# Tuning a nanobody against a ribonuclease

The target is a ribonuclease from Verrucomicrobiota.

Target sequence: MSNPARIVLLADFDREYLGGRSFVLGIDEAGRGALAGPVCAGAVAVSAGLYSSVAALSSLRVLNDSKQLSREARESVYGELEKLKAAGLLDFEAAFAEVAEIEKLNILAATQIAMARAAGALNARLGLNLARAGAAATLFGESPLDISKAQVIIDGREMKKFPYAHMAAVKGDARSLAVAAASVVAKVSRDRLMEALAPKYPRFGFEKHKGYGTAAHLQSLMLFGPTPEHRKSFLKKLRPDEFSGIAEQGTLF

Starting nanobody, numbered sequentially along the chain: QVQLQESGGGLVQPGGSLRLSCAASGFTYDDYVMNWVRQAPGEGREWVSSIIWSTGDTYYADSVKGRFTIARDNVKNTLYLLMDSLKSDDTAVYYCARLSADPRRPLRFTMSWGQGTQVTVSS

Predicted structure:
């Protein structure tokens, strides 16, 4: 029977993929399923030195429960990430794809654009030399993967339109330290944006439900109609269950 | 299956008062909003009032604000509508309706309706 600290397991996962590189770059999104607001991507470049620092790993122990963190706990983790960034042990970035981009393209494409923006910012700022997706070895036998300073790990499944080579990790936010940290960056950044948006639309409660399809949000949609922040293509897909009651059947919209 | 049963309707004079009740039964795991909705003869449904069950936050249509009060009893799992200063144009069948959503299924929701209770405001 083993009961190691969860942060150690998350770090061990990332170490397997370092391969002599300087960073693991974890990527995750927030808000893909929301009815309103932009989709957000978080990216975290974790330095090789962080994985060797007992103090740094200890400061991130809360990541063991990242999916179940309260708002206050997520903000506390975000504060620890800011301290580690100031110490040069990691860097992170959040980026968005706006509602108009989601509507023009689709949610999968918009998510990949947000991810590319976040990863691209870190690539430039840290000089990571990320390999392009599908790049072949050069005539001199070098693979672009061999000269990249970071292993890219994306939560979930392969992102085929993402411009950089990457590994997909199903449930990566529960397996990879870099992806778990990216999930917090994405979630905190998007929640803050939705909270800042809420006063413009006071009857919608964006500060509470963050644009997700809660009963309160659906009620507001029924009463007041959609705002410019709503993903109209998503609203067309809303469907009541077939067992909605005895009274004359109507749709919410 | 959620089942909703309204009661407390009847005939009342203008300026009078009524209390409607909605008894809810059945098993529920999701967040939900309880509603009062009314329908006058030959007209569409008109939303009257809502309460977010978990927080107790209340909302009112402009036509009833200041005259009607929505309330809940968590112990009895009962919704109320306290109607004061009734007018003839408040005459309608009043329905209790429950809107529920499961965040794990973001495009799916359930709206459950009761059978209705008649309110008639007439001199």
């Amino acid at each position: 029977m083993s009961n190691p600290a969860r942060i150690v397991l998350l770090a061990d996962f990332d170490r397997e993929y370092l391969g002599g590189r300087s960073f693991v770059l974890g990527i995750d999104e927030a808000g893909r399923g929301a009815l309103a607001g932009p989709v957000c991507a978080g990216a975290v470049a974790v330095s090789a030195g962080l994985y060797s620092s007992v103090a740094a790993l200890s400061s991130l122990r809360v990541l063991n429960d990242s999916k179940q963190l309260s708002r206050e706990a997520r903000e506390s983790v975000y504060g620890e990430l800011e301290k580690l960034k100031a110490a040069g042990l990691l860097d992170f970035e959040a980026a968005f794809a706006e509602v108009a981009e989601i509507e023009k393209l689709n949610i999968l494409a918009a998510t990949q654009i947000a991810m590319a923006r976040a990863a691209g910012a870190l690539n430039a700022r840290l000089g990571l030399n990320l390999a392009r997706a599908g790049a072949a070895a050069t005539l001199f036998g070098e693979s672009p993967l061999d000269i990249s300073k970071a292993q890219v790990i994306i939560d979930g499944r392969e992102m085929k339109k993402f411009p950089y080579a990457h590994m997909a990790a199903v449930k990566g936010d529960a397996r990879s330290l870099a992806v778990a940290a990216a999930s917090v960056v994405a979630k905190v950044s998007r929640d803050r944006l939705m909270e800042a948006l809420a006063p413009k639309y006071p009857r919608f409660g964006f500060e509470k439900h963050k644009g997700y399809g809660t009963a309160a949000h659906l009620q507001s949609l029924m009463l007041f109609g959609p705002t410019p922040e709503h993903r109209k293509s998503f609203l067309k897909k809303l469907r009541p269950d077939e067992f909605s009651g005895i009274a004359e059947q109507g749709t919410l919209f | 299956q959620v089942q909703l049963q309204e009661s407390g309707g009847g005939l009342v004079q203008p300026g009078g008062s009524l209390r409607l009740s909605c008894a809810a039964s059945g098993f529920t795991y999701d967040d939900y909003v309880m509603n009062w909705v009314r329908q006058a003869p030959g007209e569409g449904r008109e939303w009257v009032s809502s309460i977010i069950w978990s927080t107790g936050d209340t909302y009112y249509a402009d036509s009833v604000k200041g005259r009607f009060t929505i309330a809940r009893d968590n112990v009895k799992n009962t919704l109320y509508l306290l109607m004061d200063s009734l007018k003839s144009d408040d005459t309608a069948v009043y329905y209790c309706a429950r809107l529920s959503a499961d965040p794990r299924r973001p495009l799916r929701f359930t709206m459950s309706w009761g059978q209705g209770t008649q309110v008639t405001v007439s001199s």

All structures and outcomes here are computed predictions, untested by experiment.

## Round 1

The binder's Phe109, in CDR3, rests against target Leu218, Leu238, Arg239, Pro240 and Leu252. Does mutating phenylalanine 109 to methionine raise, lower or preserve predicted binding?

It lowers it sharply, and no reliable binding arrangement emerges. A flexible chain probably cannot replace the broad ring in this largely nonpolar pocket. The starting design remains the baseline.

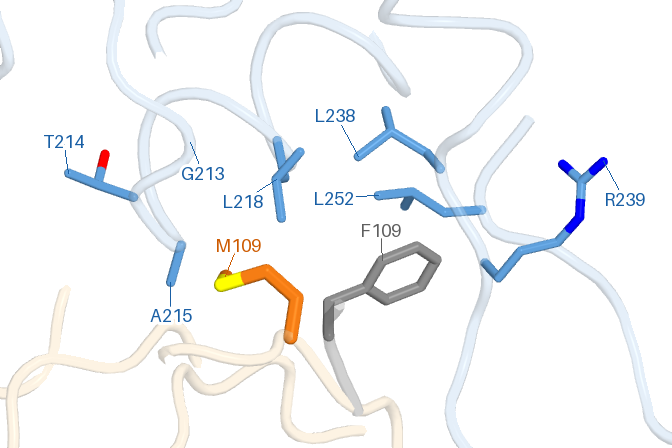
Phenylalanine 109 to methionine near target Leu218, Leu238 and Leu252, with the old side chain gray, the new one orange and target residues blue. Each close-up shows one of several predicted models, with close polar atoms joined by dashes; the text follows the consensus of the predictions, so the two can differ.

## Round 2

Binder Val33 touches target Ala215 and Gln219, binder Leu107 meets target Lys237, and binder Ser112 grazes target Ser244. What happens to binding on mutating valine 33 to tryptophan, leucine 107 to isoleucine and serine 112 to asparagine?

Predicted binding is severely impaired, and the binder's placement becomes uncertain. Tryptophan may crowd the target helix, but no single mutation can be blamed. All three are dropped.

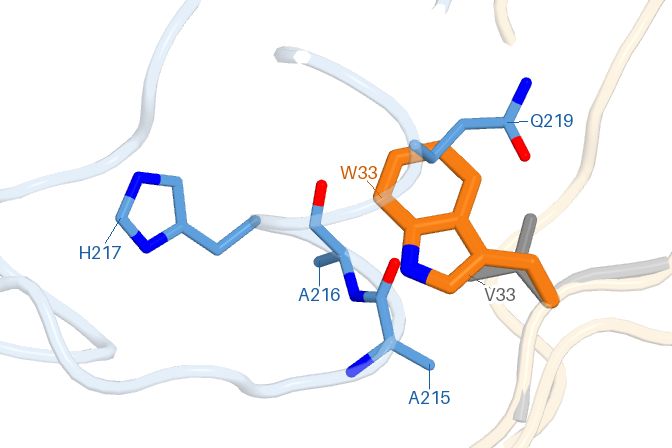
Valine 33 to tryptophan, with target Ala215, Ala216 and Gln219.

## Round 3

Binder Phe109 lies among target leucines, its backbone hydrogen-bonded to that of target Asp241. Does phenylalanine 109 to arginine make the nanobody bind better?

No, it is predicted to bind far worse, with no dependable fit. Despite the nearby acid, burying a charge among leucines is probably costly. Phe109 stays.

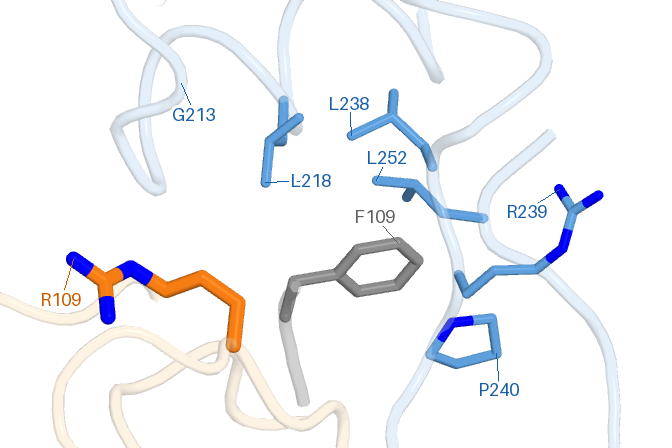
Phenylalanine 109 to arginine, with target Leu218, Leu238 and Pro240.

## Round 4

In CDR3, binder Met111 leans on target Met222. Does methionine 111 to isoleucine raise, lower or preserve predicted binding?

It raises it, and Ile111 enters the baseline. The new residue contacts Gly250, Thr251 and Leu252 in the target's tail and forms backbone hydrogen bonds with target Glu242 and Ser244. A less flexible hydrophobic side chain may help the tail settle against the binder.

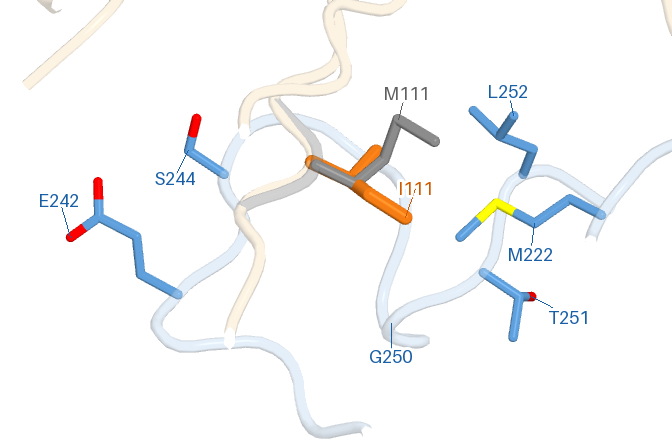
Methionine 111 to isoleucine, with target Met222, Glu242, Ser244 and Leu252.

## Round 5

Binder Asn35, in CDR1, hydrogen-bonds to Gln219 on a target helix. What does asparagine 35 to glycine do to binding?

It greatly impairs predicted binding, so Asn35 stays. Gly35 only brushes target Met222, and the binder shifts: its Val33 and Trp47 gain contacts with target Met222, while its Asp31 loses target Thr214 and Ala215. The lost hydrogen bond probably helps hold the binder in register along the helix.

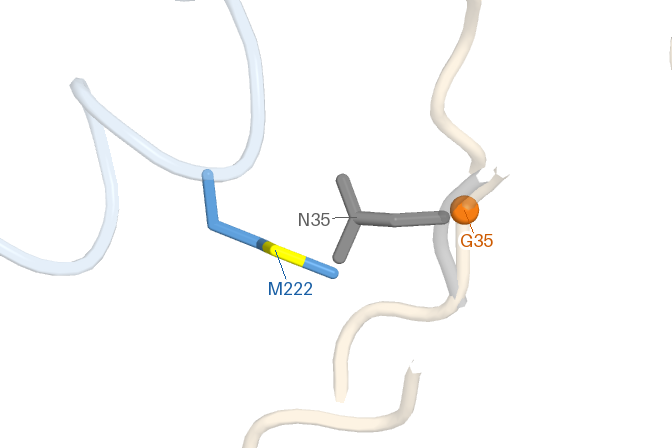
Asparagine 35 to glycine, with target Met222.

## Round 6

Binder Ser54 has no lasting target contact, binder Arg105 forms a salt bridge with target Asp241, and binder Ile111 holds the target's tail. Do serine 54 to aspartate, arginine 105 to serine and isoleucine 111 to methionine together improve binding?

No, predicted binding is far worse, with no trustworthy placement, and the baseline stands. Undoing the gain of round 4 probably contributes, but the starting design docks with Met111, so the other mutations likely matter too.

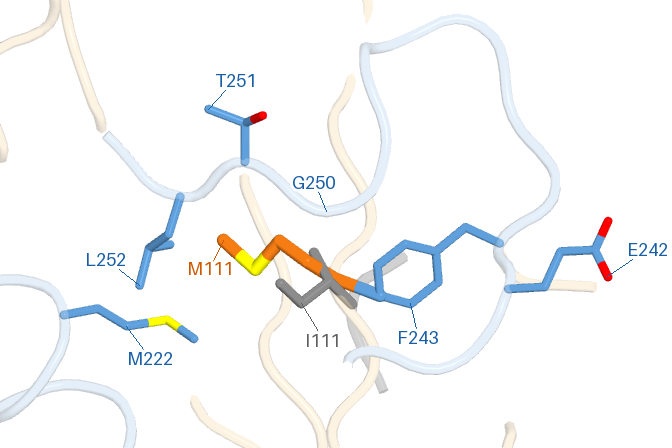
Isoleucine 111 to methionine, with target Met222, Thr251 and Leu252.

## Round 7

Binder Leu107, in CDR3, lies against target Lys237 and Leu238 and shares a backbone hydrogen bond with target Arg239. Does leucine 107 to phenylalanine raise, lower or preserve predicted binding?

It raises it, and Phe107 is carried forward. The residue keeps those contacts and also reaches target Leu35 and Phe234. The larger ring seems to cover a hydrophobic patch beyond leucine's reach.

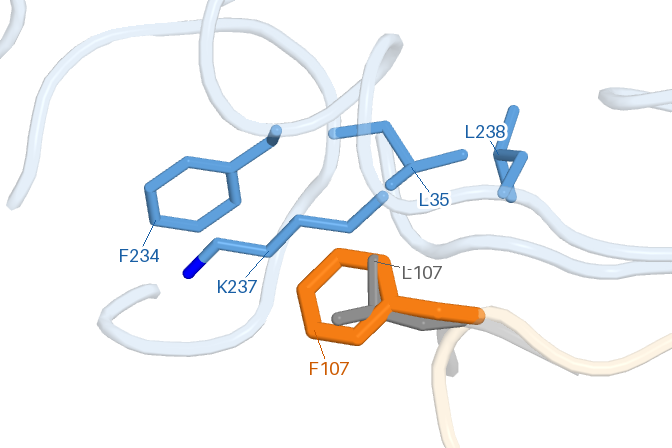
Leucine 107 to phenylalanine, with target Leu35, Phe234, Lys237 and Leu238.

## Round 8

Binder Asn35 bonds to target Gln219, binder Arg108 pairs with target Asp241 and the backbone of target Pro240, and binder Ile111 meets the tail. What do asparagine 35 to aspartate, arginine 108 to alanine and isoleucine 111 to leucine do to binding?

They badly impair predicted binding and are discarded. No convincing complex forms. An added charge at position 35, a lost salt bridge or altered tail packing could each contribute, and their effects cannot be separated.

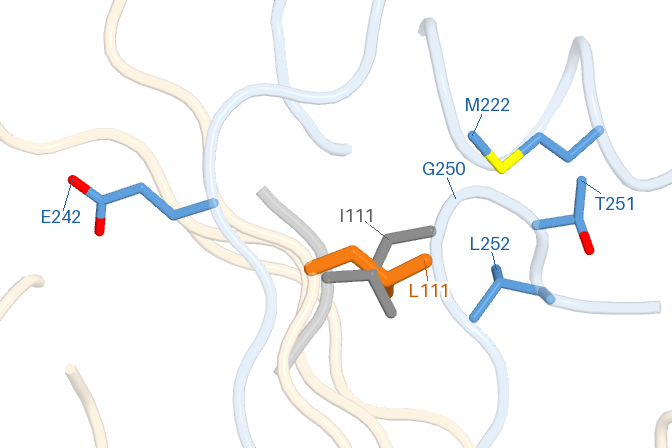
Isoleucine 111 to leucine, with target Gly250, Thr251 and Leu252.

## Round 9

Binder Asn35 still hydrogen-bonds to target Gln219. Does asparagine 35 to serine make the nanobody bind better?

No, it is expected to bind much worse, and its position on the target is unresolved. Serine is polar but probably too short to keep the bond, which fits the glycine result. Asn35 stays.

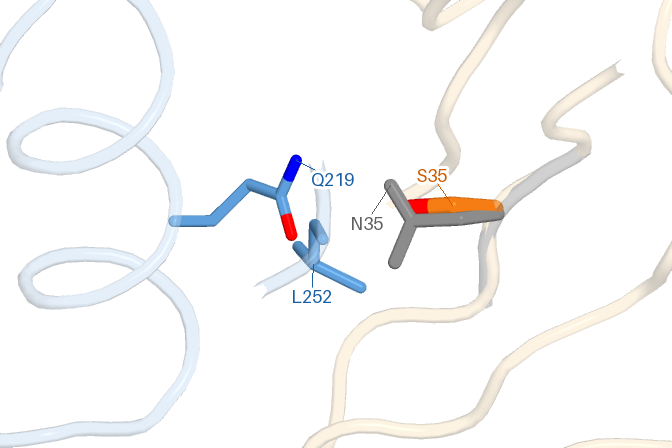
Asparagine 35 to serine, with target Gln219 and Leu252.

## Round 10

Binder Ile111 sits against target Gly250, Thr251 and Leu252. Does isoleucine 111 to phenylalanine raise, lower or preserve predicted binding?

It roughly preserves it, and the baseline keeps Ile111. The ring retains only target Leu252, while binder Ala101 gains contact with target Ala215. The site appears to accept more than one hydrophobic shape.

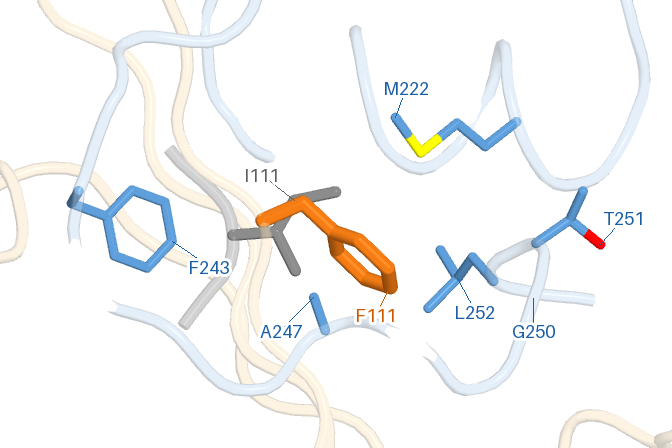
Isoleucine 111 to phenylalanine, with target Met222, Phe243 and Leu252.

## Round 11

In CDR2, binder Ser50 hydrogen-bonds to target Gln219 and binder Ile52 touches target Ala216, while Arg104 in CDR3 has no consistent partner. What do serine 50 to tyrosine, isoleucine 52 to valine and arginine 104 to glycine do to binding?

They enhance predicted binding, and all three join the baseline. Tyr50 lies across target Gln219 and Leu223, Val52 just skims target Ala216, and Gly104 makes no steady contact. Binder Ala101 also picks up target Ala215. Broader packing by tyrosine may outweigh the lost hydrogen bond, but none of these mutations is tested alone.

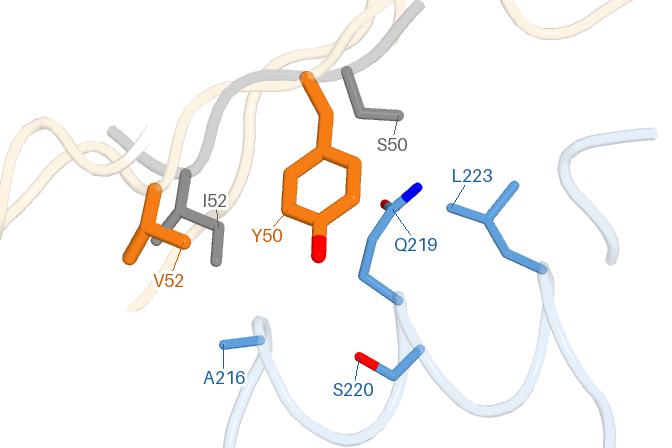
Serine 50 to tyrosine and isoleucine 52 to valine, with target Ala216, Gln219 and Leu223.

## Round 12

Binder Tyr32, in CDR1, makes only glancing contact with target Ala215. Does tyrosine 32 to isoleucine improve binding?

No, predicted binding stays about the same, and Tyr32 is kept. Ile32 is equally peripheral, which may explain the tolerance. Binder Trp113 gains contact with target Gln249, without evident benefit.

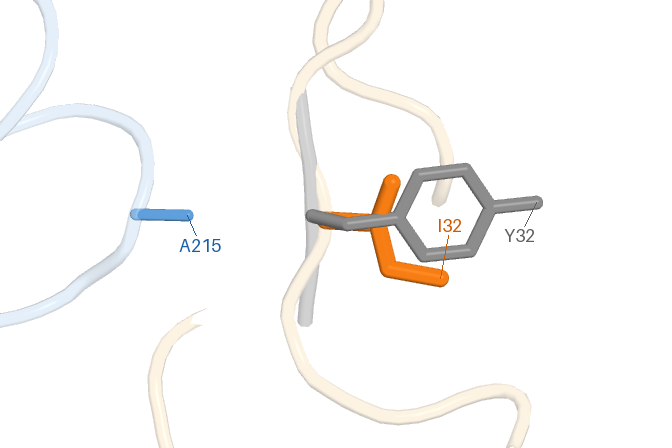
Tyrosine 32 to isoleucine, with target Ala215.

## Round 13

Binder Phe109 now nestles among target Leu218, Met222, Leu238, Arg239 and Pro240, with backbone bonds to target Arg239 and Asp241. Does phenylalanine 109 to leucine raise, lower or preserve predicted binding?

It lowers it greatly, so Phe109 remains. Leu109 touches target Leu218, Met222 and Phe243 but loses the loop from Leu238 to Asp241, and binder Arg105 loses its salt bridge. As with methionine, hydrophobicity alone seems insufficient: the ring probably spans the gap between helix and loop.

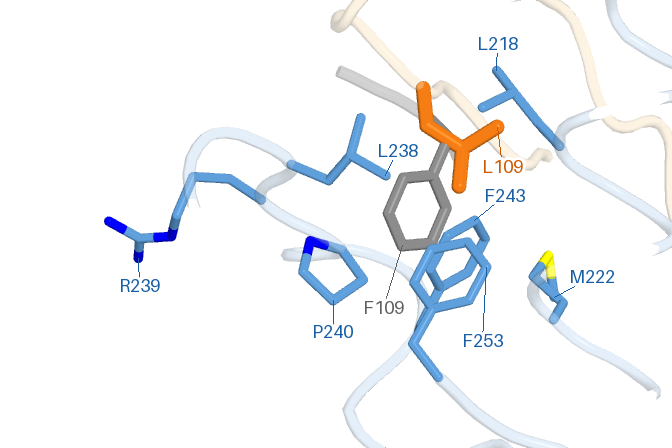
Phenylalanine 109 to leucine, with target Leu218, Met222, Leu238 and Phe243.

## Round 14

Binder Arg105, in CDR3, forms a salt bridge with target Asp241. What does arginine 105 to lysine do to binding?

It leaves predicted binding essentially unchanged, and Arg105 stays. Lys105 finds no stable partner, so this bridge appears dispensable, perhaps because binder Arg108 also pairs with target Asp241.

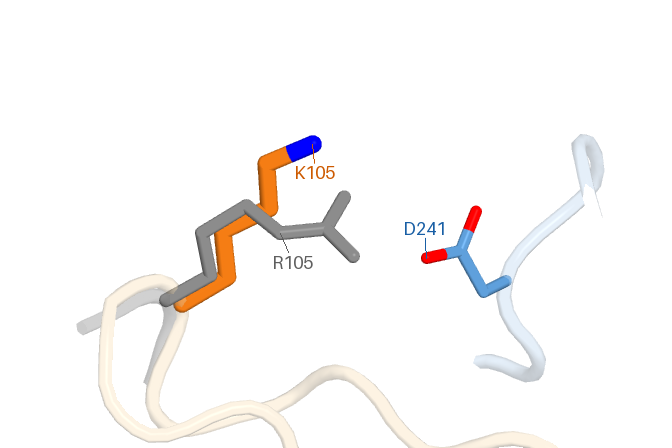
Arginine 105 to lysine, with target Asp241.

## Round 15

Binder Thr110, in CDR3, lightly brushes target Asp241 and Glu242. Does threonine 110 to lysine make the nanobody bind better?

No, predicted binding is about the same, and Thr110 is retained. Lys110 lies against target Glu242 and forms a salt bridge with it. The cost of shedding water and immobilizing a long side chain may cancel the attraction.

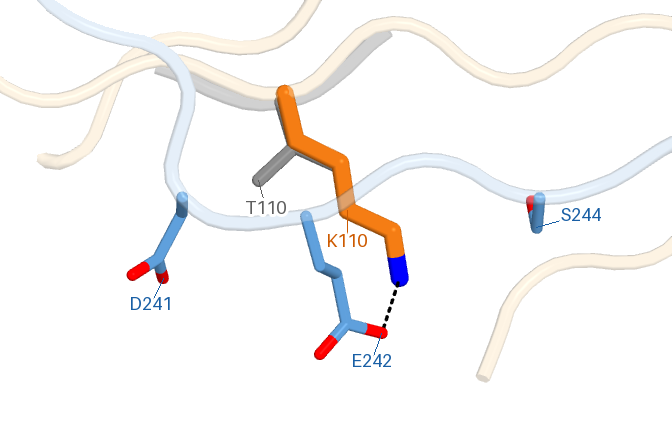
Threonine 110 to lysine, with target Asp241, Glu242 and Ser244.

## What this target wants from a binder

The best design is the baseline from round 11, predicted to bind far better than the start, with a confidently modelled interface. It carries Tyr50, Val52, Gly104, Phe107 and Ile111.

Final sequence: QVQLQESGGGLVQPGGSLRLSCAASGFTYDDYVMNWVRQAPGEGREWVSYIVWSTGDTYYADSVKGRFTIARDNVKNTLYLLMDSLKSDDTAVYYCARLSADPGRPFRFTISWGQGTQVTVSS

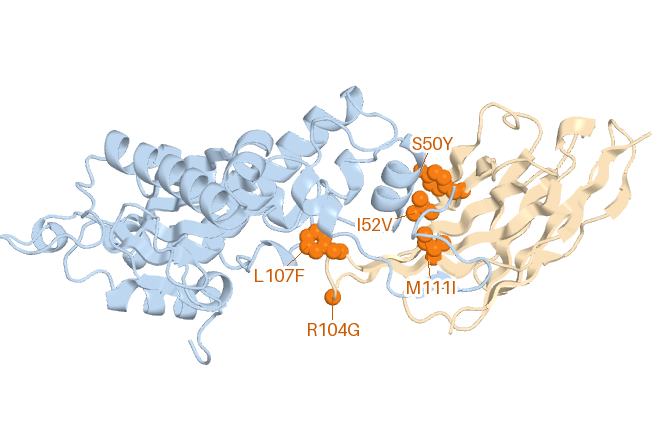
The whole final complex, with the target pale blue, the binder pale orange and side chains that differ from the start as orange spheres.

The predictions favor a CDR3 with well-fitted hydrophobic side chains. The binder's Phe109 links target Leu218 and Met222 to the loop around Leu238, and its Phe107 extends to target Leu35 and Phe234. At binder position 111, isoleucine or phenylalanine suits the target's tail, while methionine does less well.

Along the target helix, they favor binder Asn35 as the hydrogen-bond partner of target Gln219. Binder Tyr50 fits beside target Leu223, though its support comes only from a combined change.

They argue against replacing the ring at binder position 109 with a smaller, flexible or charged side chain, and against shortening Asn35. Bulk at binder position 33 and removal of binder Arg108 are suspect but not isolated. Losing the salt bridge at binder position 105 or adding one at 110 changes little, so predicted binding seems to depend more on shape and a well-placed hydrogen bond than on extra charge pairs.